# Mutating a nanobody against a bacterial DUF1064 protein

The starting design is a 120-residue nanobody that rests all three binding loops, CDR1 to CDR3, against a bacterial DUF1064 domain-containing protein.

Target sequence: MRKRQKGTSKYGNKKTGGYDSRKEAKRAGELKMMMRAGLISNLREQVKYELIPAQYDMVGGKKKCIERSCSYIADFVYTDKYGNTIVEDTKGFRTEAYRIKKKLMLHIHGIKIREI

Starting nanobody: QGQLVESGGGLVQPGGSLRLSCADAGDPYRLNNAAWYRQAPGKERELVARIDGARITNYADFVKGRFTISRDNAKSTLYLQMNSLKPEDTAMYYCARLVNIDGTTTVAYWGQGTRVTVSA

Predicted complex (target, then binder):
């Protein structure tokens, strides 16, 4: 069977089974299998960690949103067999924005992201 | 140099309830990844419940739905609501800041503790 890489390299954002990338979809399958086998627990997907809340000020006597919130969306969060909480990121390419968010995750939430 | 300060402990009869509180006057972020632990006399300190910045929670098996961990971000206060208390829940209860580093969850800071005694 001839395989075709449906938007994997150039398209980056191709959804696969409700996931943002093929790598993420593969990891989701692996983690679900591990949970079924009892090796991990409490698997959550697309977990939002707020880094900077929305910022407001009084403008013309009205409360106005000056800046929208800034958040990090973790691909997977789960508990391993040793009781550790694991926050995973499966990005193939890591931007400057991601590197800043990674630093904020440790500073604000005490979480060093596990990069896959 | 912030400090975790617990309150709300005391003497209660079996079946009763208590609400523990933990505050950090020095660092509003310290309780974003936090837990309650307990230590009975002669025993090791053990996890009771944990909560992170995404409100993901985990409870020890012995809790069996009797306790609820929560956080009020506006007050920078961590809570443990303890219901249906039993004599075996008698212990010092500690607030703790957690860190998740290199696939390991460890306690970065401990509070001073608050005593809970459950007896007739």
């Amino acid at each position: 069977m001839r395989k075709r890489q449906k938007g994997t390299s150039k398209y980056g954002n191709k959804k696969t089974g409700g996931y943002d990338s093929r790598k993420e979809a593969k990891r989701a399958g692996e983690l679900k299998m591990m949970m079924r086998a009892g090796l991990i627990s409490n698997l959550r997907e697309q977990v939002k960690y707020e880094l900077i809340p929305a910022q407001y000020d009084m403008v013309g006597g009205k409360k106005k949103c000056i800046e929208r919130s800034c958040s990090y969306i973790a691909d997977f969060v789960y508990t391993d067999k040793y009781g550790n909480t694991i926050v995973e990121d499966t990005k193939g390419f890591r931007t400057e924005a991601y590197r800043i968010k990674k630093k904020l995750m440790l500073h604000i939430h005490g979480i060093k992201i596990r990069e896959i | 140099q912030g400090q975790l300060v617990e309150s709300g402990g005391g003497l209660v009869q079996p079946g009763g309830s208590l609400r523990l509180s933990c505050a950090d006057a020095g660092d509003p972020y310290r309780l974003n990844n936090a837990a309650w632990y307990r230590q009975a006399p002669g025993k090791e300190r053990e996890l009771v419940a944990r909560i992170d910045g995404a409100r993901i929670t985990n409870y020890a098996d012995f809790v069996k739905g009797r306790f609820t961990i929560s956080r009020d971000n506006a007050k920078s206060t961590l809570y443990l609501q303890m219901n249906s208390l039993k004599p075996e829940d008698t212990a010092m209860y500690y607030c703790a800041r957690l860190v998740n580093i290199d696939g390991t969850t460890t306690v970065a800071y401990w509070g001073q503790g608050t005593r809970v005694t459950v007896s007739a």

Numbering runs sequentially along each chain, without an antibody scheme. CDR1 meets the end of a target helix at Ile108 and His109. CDR2 lies against the strands carrying Tyr49 and Val77, while CDR3 reaches Asn84, Thr85 and the loop from Gly110 to Lys112.

All structures and binding effects here are computed, and none has been tested experimentally.

## Tyr29Pro

Problem: In CDR1, Tyr29 rests against target Ile108. Should proline here be expected to weaken binding?

Solution: No, predicted binding is about the same. Pro29 makes no lasting contact, but binder Arg30 gains a hydrogen bond to target His107, which may compensate. The starting design stays.

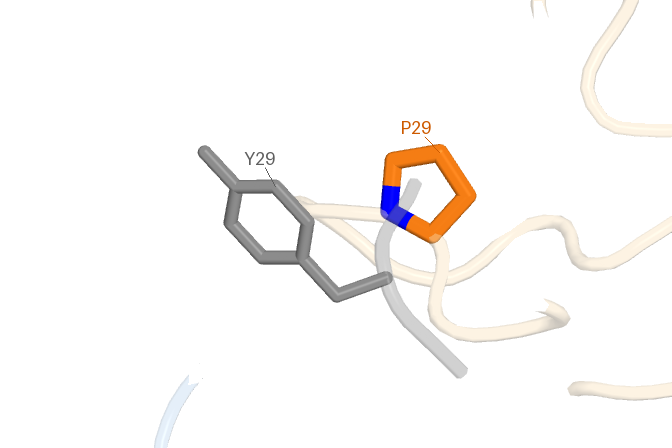
Tyr29Pro, with the old binder laid onto the new pose: old side chain gray, new orange, and target residues blue in views where any are close enough to draw. Throughout, dashed lines are the polar contacts of just the one model drawn; the text goes by what most predictions agree on, which may be fewer bonds.

## Asp52Ser

Problem: Asp52 in CDR2 touches and hydrogen-bonds to target Tyr49. Does serine strengthen, weaken or preserve modeled binding?

Solution: It weakens it greatly, by this estimate. The variant cannot be placed reliably, though serine may be too short to reach Tyr49.

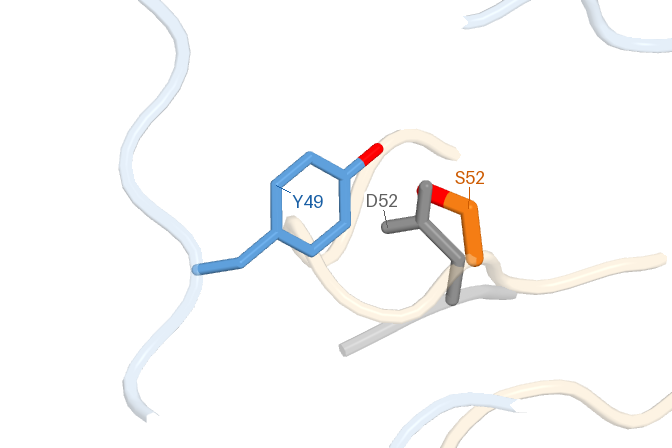
Asp52Ser laid onto the earlier pose, beside target Tyr49.

## Asn32Asp/Ala54Tyr

Problem: Asn32 in CDR1 hydrogen-bonds to the target's Ile108 backbone and touches His109, while Ala54 in CDR2 meets target Tyr49. Does this pair push predicted affinity up or down?

Solution: Sharply down, in the prediction, leaving the pose uncertain. A lost hydrogen-bond donor or crowding by the new ring could be responsible, but neither mutation is isolated.

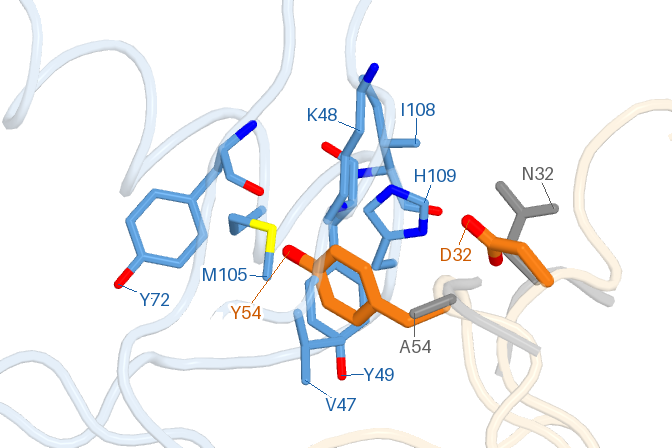
Asn32Asp/Ala54Tyr laid onto the earlier pose, near target Tyr49, Ile108 and His109.

## Ile56Asp

Problem: Ile56 in CDR2 nestles against target Val47 and Val77. Is aspartate tolerated without loss of computed affinity?

Solution: No, a large loss is predicted, and no dependable pose emerges. Burying a charge against two valines is probably costly.

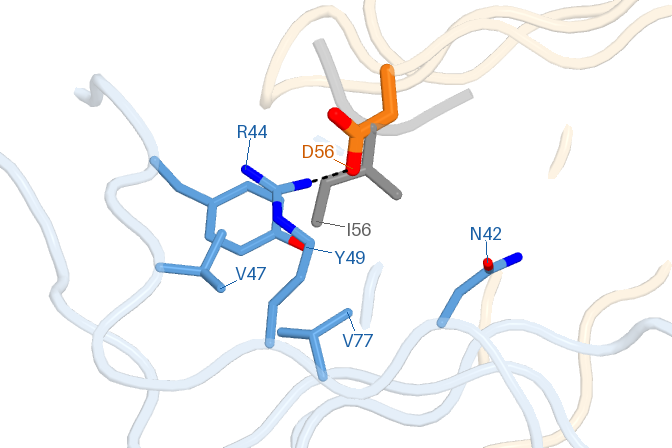
Ile56Asp with target Arg44, Val47 and Val77.

## Thr104Ser/Thr105Gly

Problem: In CDR3, Thr104 grazes target Asn84, while Thr105 leans on it and hydrogen-bonds to both Asn84 and Thr85. With both threonines trimmed, how would predicted affinity compare?

Solution: It is expected to be roughly unchanged. Ser104 makes only light contact, and Gly105 keeps the backbone bond to Asn84, suggesting that these side chains add little. The pair is not kept.

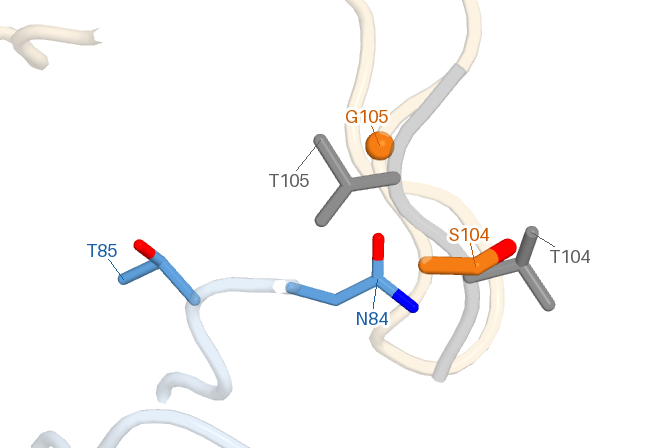
Thr104Ser/Thr105Gly with target Asn84 and Thr85.

## Asn33His

Problem: Asn33 in CDR1 hydrogen-bonds to the backbone of target His109. Is histidine an improvement?

Solution: No, it is a predicted step backward, with an uncertain pose. The bulkier ring may not reproduce the amide's bonding geometry.

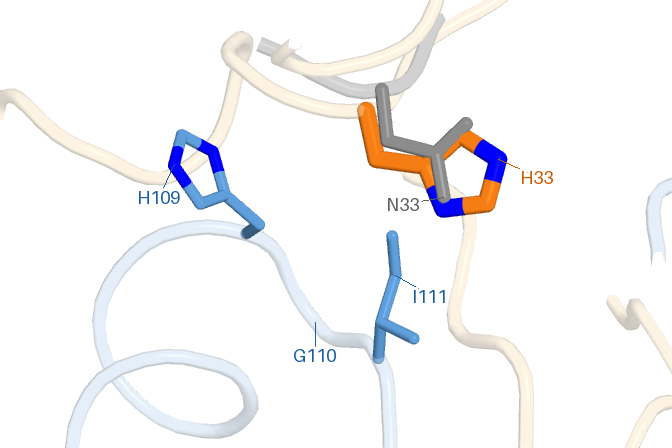
Asn33His with target His109, Gly110 and Ile111.

## Thr57His

Problem: Thr57 in CDR2 only brushes target Asn42. Should we expect the histidine variant to bind worse?

Solution: No, it is predicted to bind about as well. His57 has no consistent contact, and binder Asn58 switches its hydrogen bond from target Thr79 to Asn42. Position 57 looks peripheral, and threonine stays.

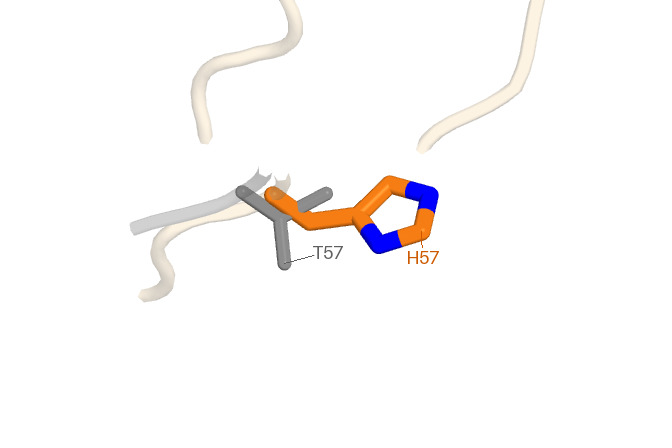
Thr57His, with no target residue near enough to draw.

## Asn32Ser/Asp52Glu

Problem: Binder Asn32 contacts target Ile108 and His109, and binder Asp52 bonds to target Tyr49. What is the estimated effect of shortening the first and lengthening the second?

Solution: Predicted binding weakens. Both new residues keep the old contacts, and Ser32 adds a hydrogen bond to His109. Elsewhere contacts come and go, with binder Ile56 losing target Val47. The longer glutamate may nudge CDR2, though either mutation could be responsible.

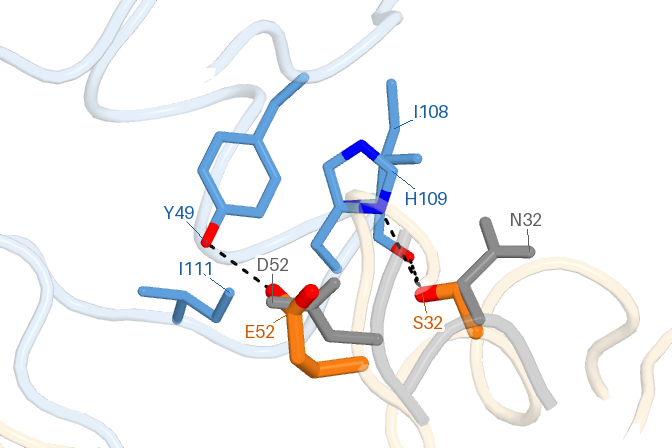
Asn32Ser/Asp52Glu with target Tyr49, Ile108 and His109.

## Asp102Tyr

Problem: Asp102 in CDR3 forms a salt bridge with target Lys112. Which way does tyrosine move modeled affinity?

Solution: Up, according to the prediction. Tyr102 lies against Lys112, and its backbone hydrogen-bonds to that residue's backbone and to target Arg114. An aromatic ring along lysine's hydrocarbon stem may be worth more than the salt bridge, even though bonds to target Thr79 and Asn84 disappear. This becomes the best design so far.

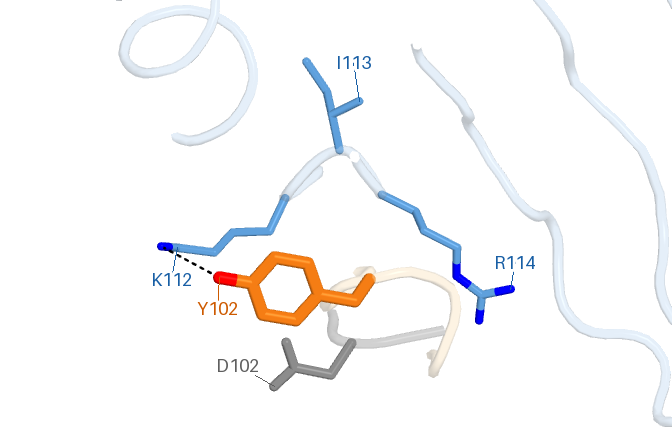
Asp102Tyr with target Lys112, Ile113 and Arg114.

## Asn100Tyr

Problem: Asn100 in CDR3 bonds through its side chain to the target's Thr85 backbone, pairs its own backbone with Gly110 and Lys112, and touches Ile111. Can the Tyr102 design take another tyrosine without losing predicted affinity?

Solution: No, computed affinity falls. The backbone pairing survives, but Tyr100 merely presses against Thr85, and binder Tyr102 loses its bond to target Arg114. Packing apparently cannot replace the amide's hydrogen bond.

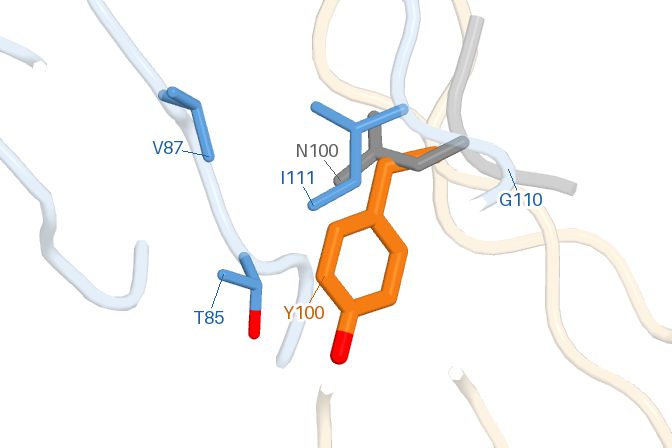
Asn100Tyr with target Thr85, Val87, Gly110 and Ile111.

## Tyr29Val

Problem: In the best design so far, Tyr29 lies against target His107 and Ile108. How would a version with valine compare?

Solution: Its predicted affinity is comparable. Val29 only skims those residues, while binder Val99 gains contact with target Gly110. As with proline, the ring seems dispensable, but the mutation is not kept.

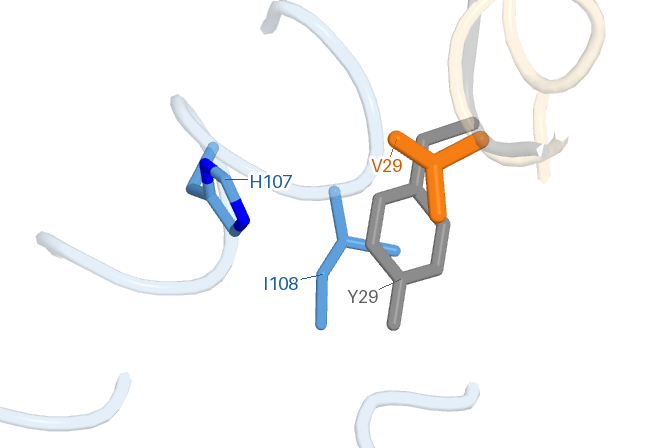
Tyr29Val with target His107 and Ile108.

## Asn33Ser

Problem: Binder Asn33 bonds to the target's His109 backbone. Does the smaller serine improve on it?

Solution: No, modeled binding is worse. Ser33 hardly reaches His109, and is probably too short to keep the bond.

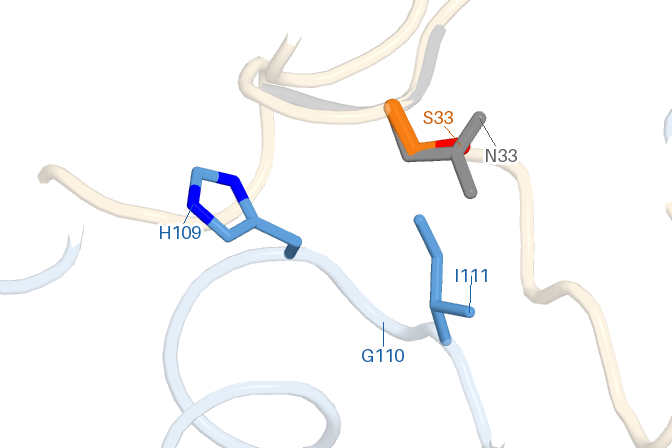
Asn33Ser with target His109, Gly110 and Ile111.

## Asp52Tyr/Gly103Glu

Problem: Binder Asp52 bonds to target Tyr49, while Gly103 in CDR3 lightly touches target Asn84 to Ile86, Lys112 and Arg114. Is enlarging both expected to weaken binding?

Solution: Yes, predicted binding is far worse, with no trustworthy pose. This fits the other losses involving position 52, although glutamate at 103 could also contribute.

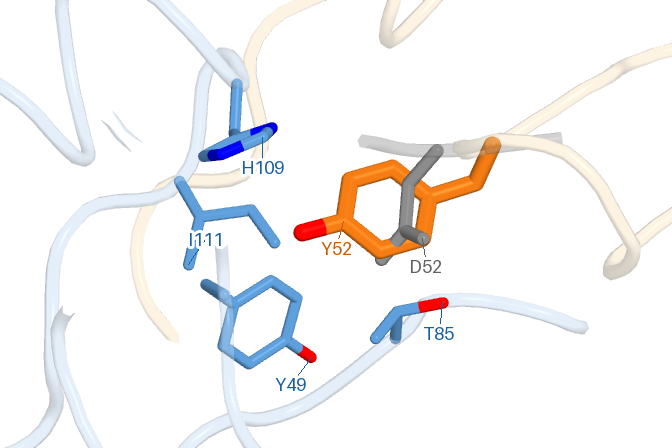
Asp52Tyr with target Tyr49, Thr85, His109 and Ile111.

## Asn33Asp

Problem: Aspartate matches the shape of binder Asn33, the partner of target His109, but carries a charge. Does it strengthen, weaken or preserve estimated binding?

Solution: It weakens it severely, by this estimate, and the pose is unresolved. Aspartate cannot donate a hydrogen bond to a backbone carbonyl. Together with histidine and serine, this suggests the site needs a donor of asparagine's size and shape.

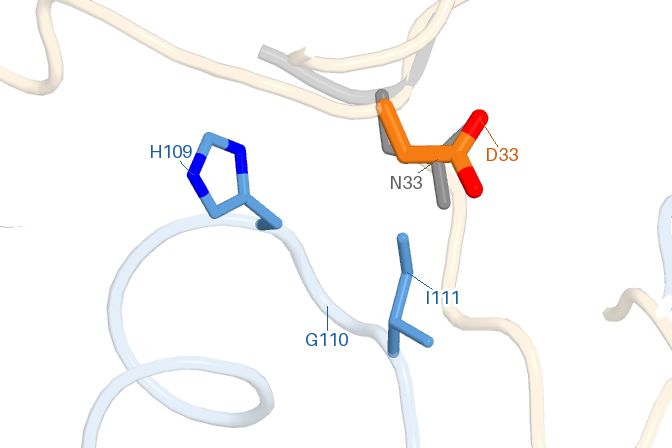
Asn33Asp with target His109, Gly110 and Ile111.

## Arg50Lys

Problem: Arg50 in CDR2 hydrogen-bonds to the backbone of target Gly83. Does lysine raise or lower computed affinity?

Solution: Computed affinity rises. Lys50 keeps the bond, and binder Asn58 gains hydrogen bonds to target Thr79 and Thr85, perhaps because the slimmer lysine leaves room. Lys50 joins Tyr102 in the best design so far.

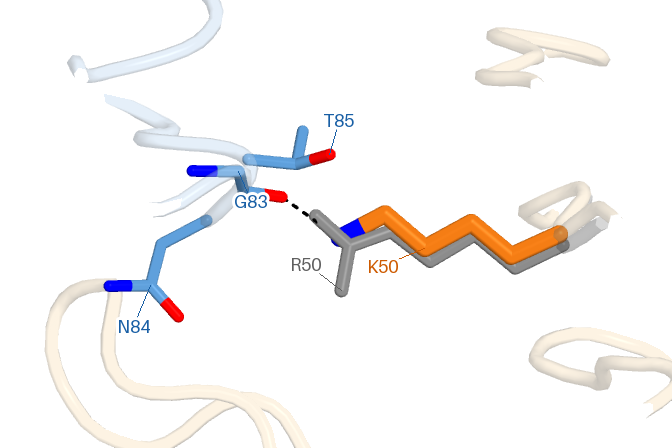
Arg50Lys with target Gly83, Asn84 and Thr85.

## Asn100Thr

Problem: Binder Asn100 links target Thr85 with the loop from Gly110 to Lys112. Is threonine tolerated?

Solution: No, predicted affinity drops steeply. Thr100 holds the loop but loses Thr85, and the bonds from binder Asn33 to target His109 and binder Tyr102 to target Arg114 also go. As with tyrosine, the missing amide is a likely cause.

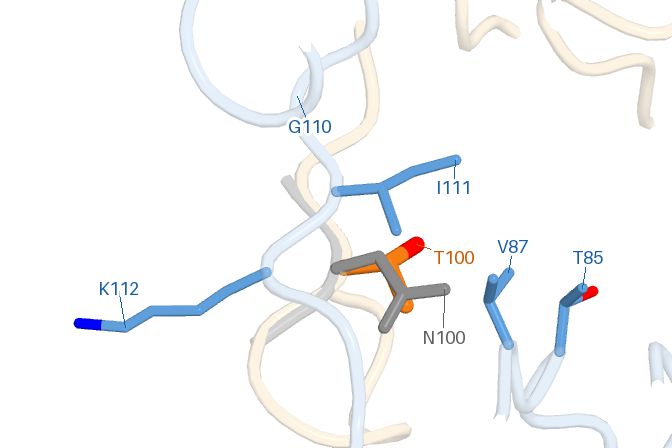
Asn100Thr with target Thr85, Gly110, Ile111 and Lys112.

## Arg30Ala/Arg97Lys

Problem: Arg30 in CDR1 has no stable target contact, and Arg97 in CDR3 just grazes target Leu106 and Gly110. Does replacing both improve on the best design so far?

Solution: Yes, predicted binding improves, and both mutations are kept. Neither new residue touches the target consistently, so the contacts do not explain the gain, and neither can be credited alone.

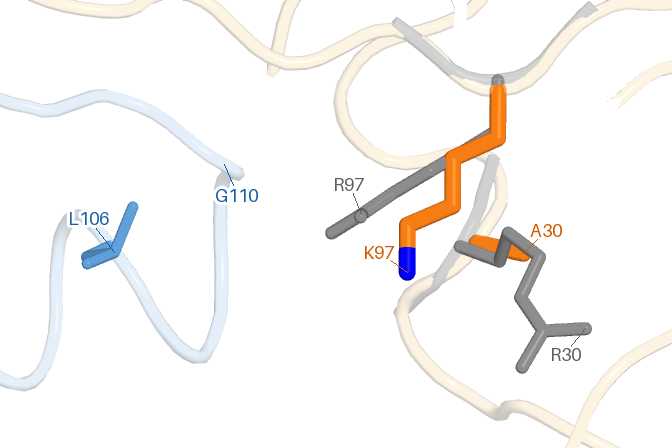
Arg30Ala/Arg97Lys with target Leu106 and Gly110.

## Arg30Ala/Arg50Lys/Arg97Lys/Asp102Tyr

The best design overall carries these four mutations. It is predicted to bind far better than the start, with a confidently modeled interface.

Final nanobody: QGQLVESGGGLVQPGGSLRLSCADAGDPYALNNAAWYRQAPGKERELVAKIDGARITNYADFVKGRFTISRDNAKSTLYLQMNSLKPEDTAMYYCAKLVNIYGTTTVAYWGQGTRVTVSA

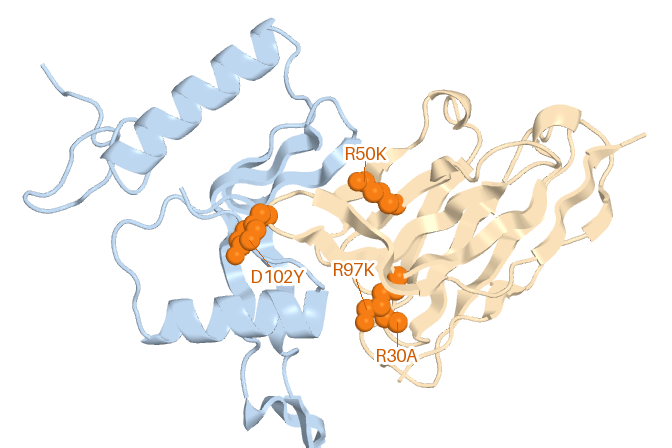
The final complex, with the target pale blue, the binder pale orange and the mutated side chains as orange spheres.

## What this target wants

The predictions favor asparagine at binder positions 33 and 100, where the amides reach the target backbone at His109 and Thr85. In CDR2 they favor Asp52 against target Tyr49, hydrophobic Ile56 beside target Val77, and lysine over arginine at 50. In CDR3, tyrosine at 102 is preferred to aspartate alongside target Lys112. Binder Asn32 and the small Ala54 look worth keeping, and Ala30 with Lys97 worth adopting, though all were changed only in pairs.

Binder positions 29, 57, 104 and 105 accept the substitutions tried with little predicted effect. The changes to avoid, by these estimates, are replacing Asn33, Asp52 or Asn100, even with similar residues, and putting a negative charge at 56.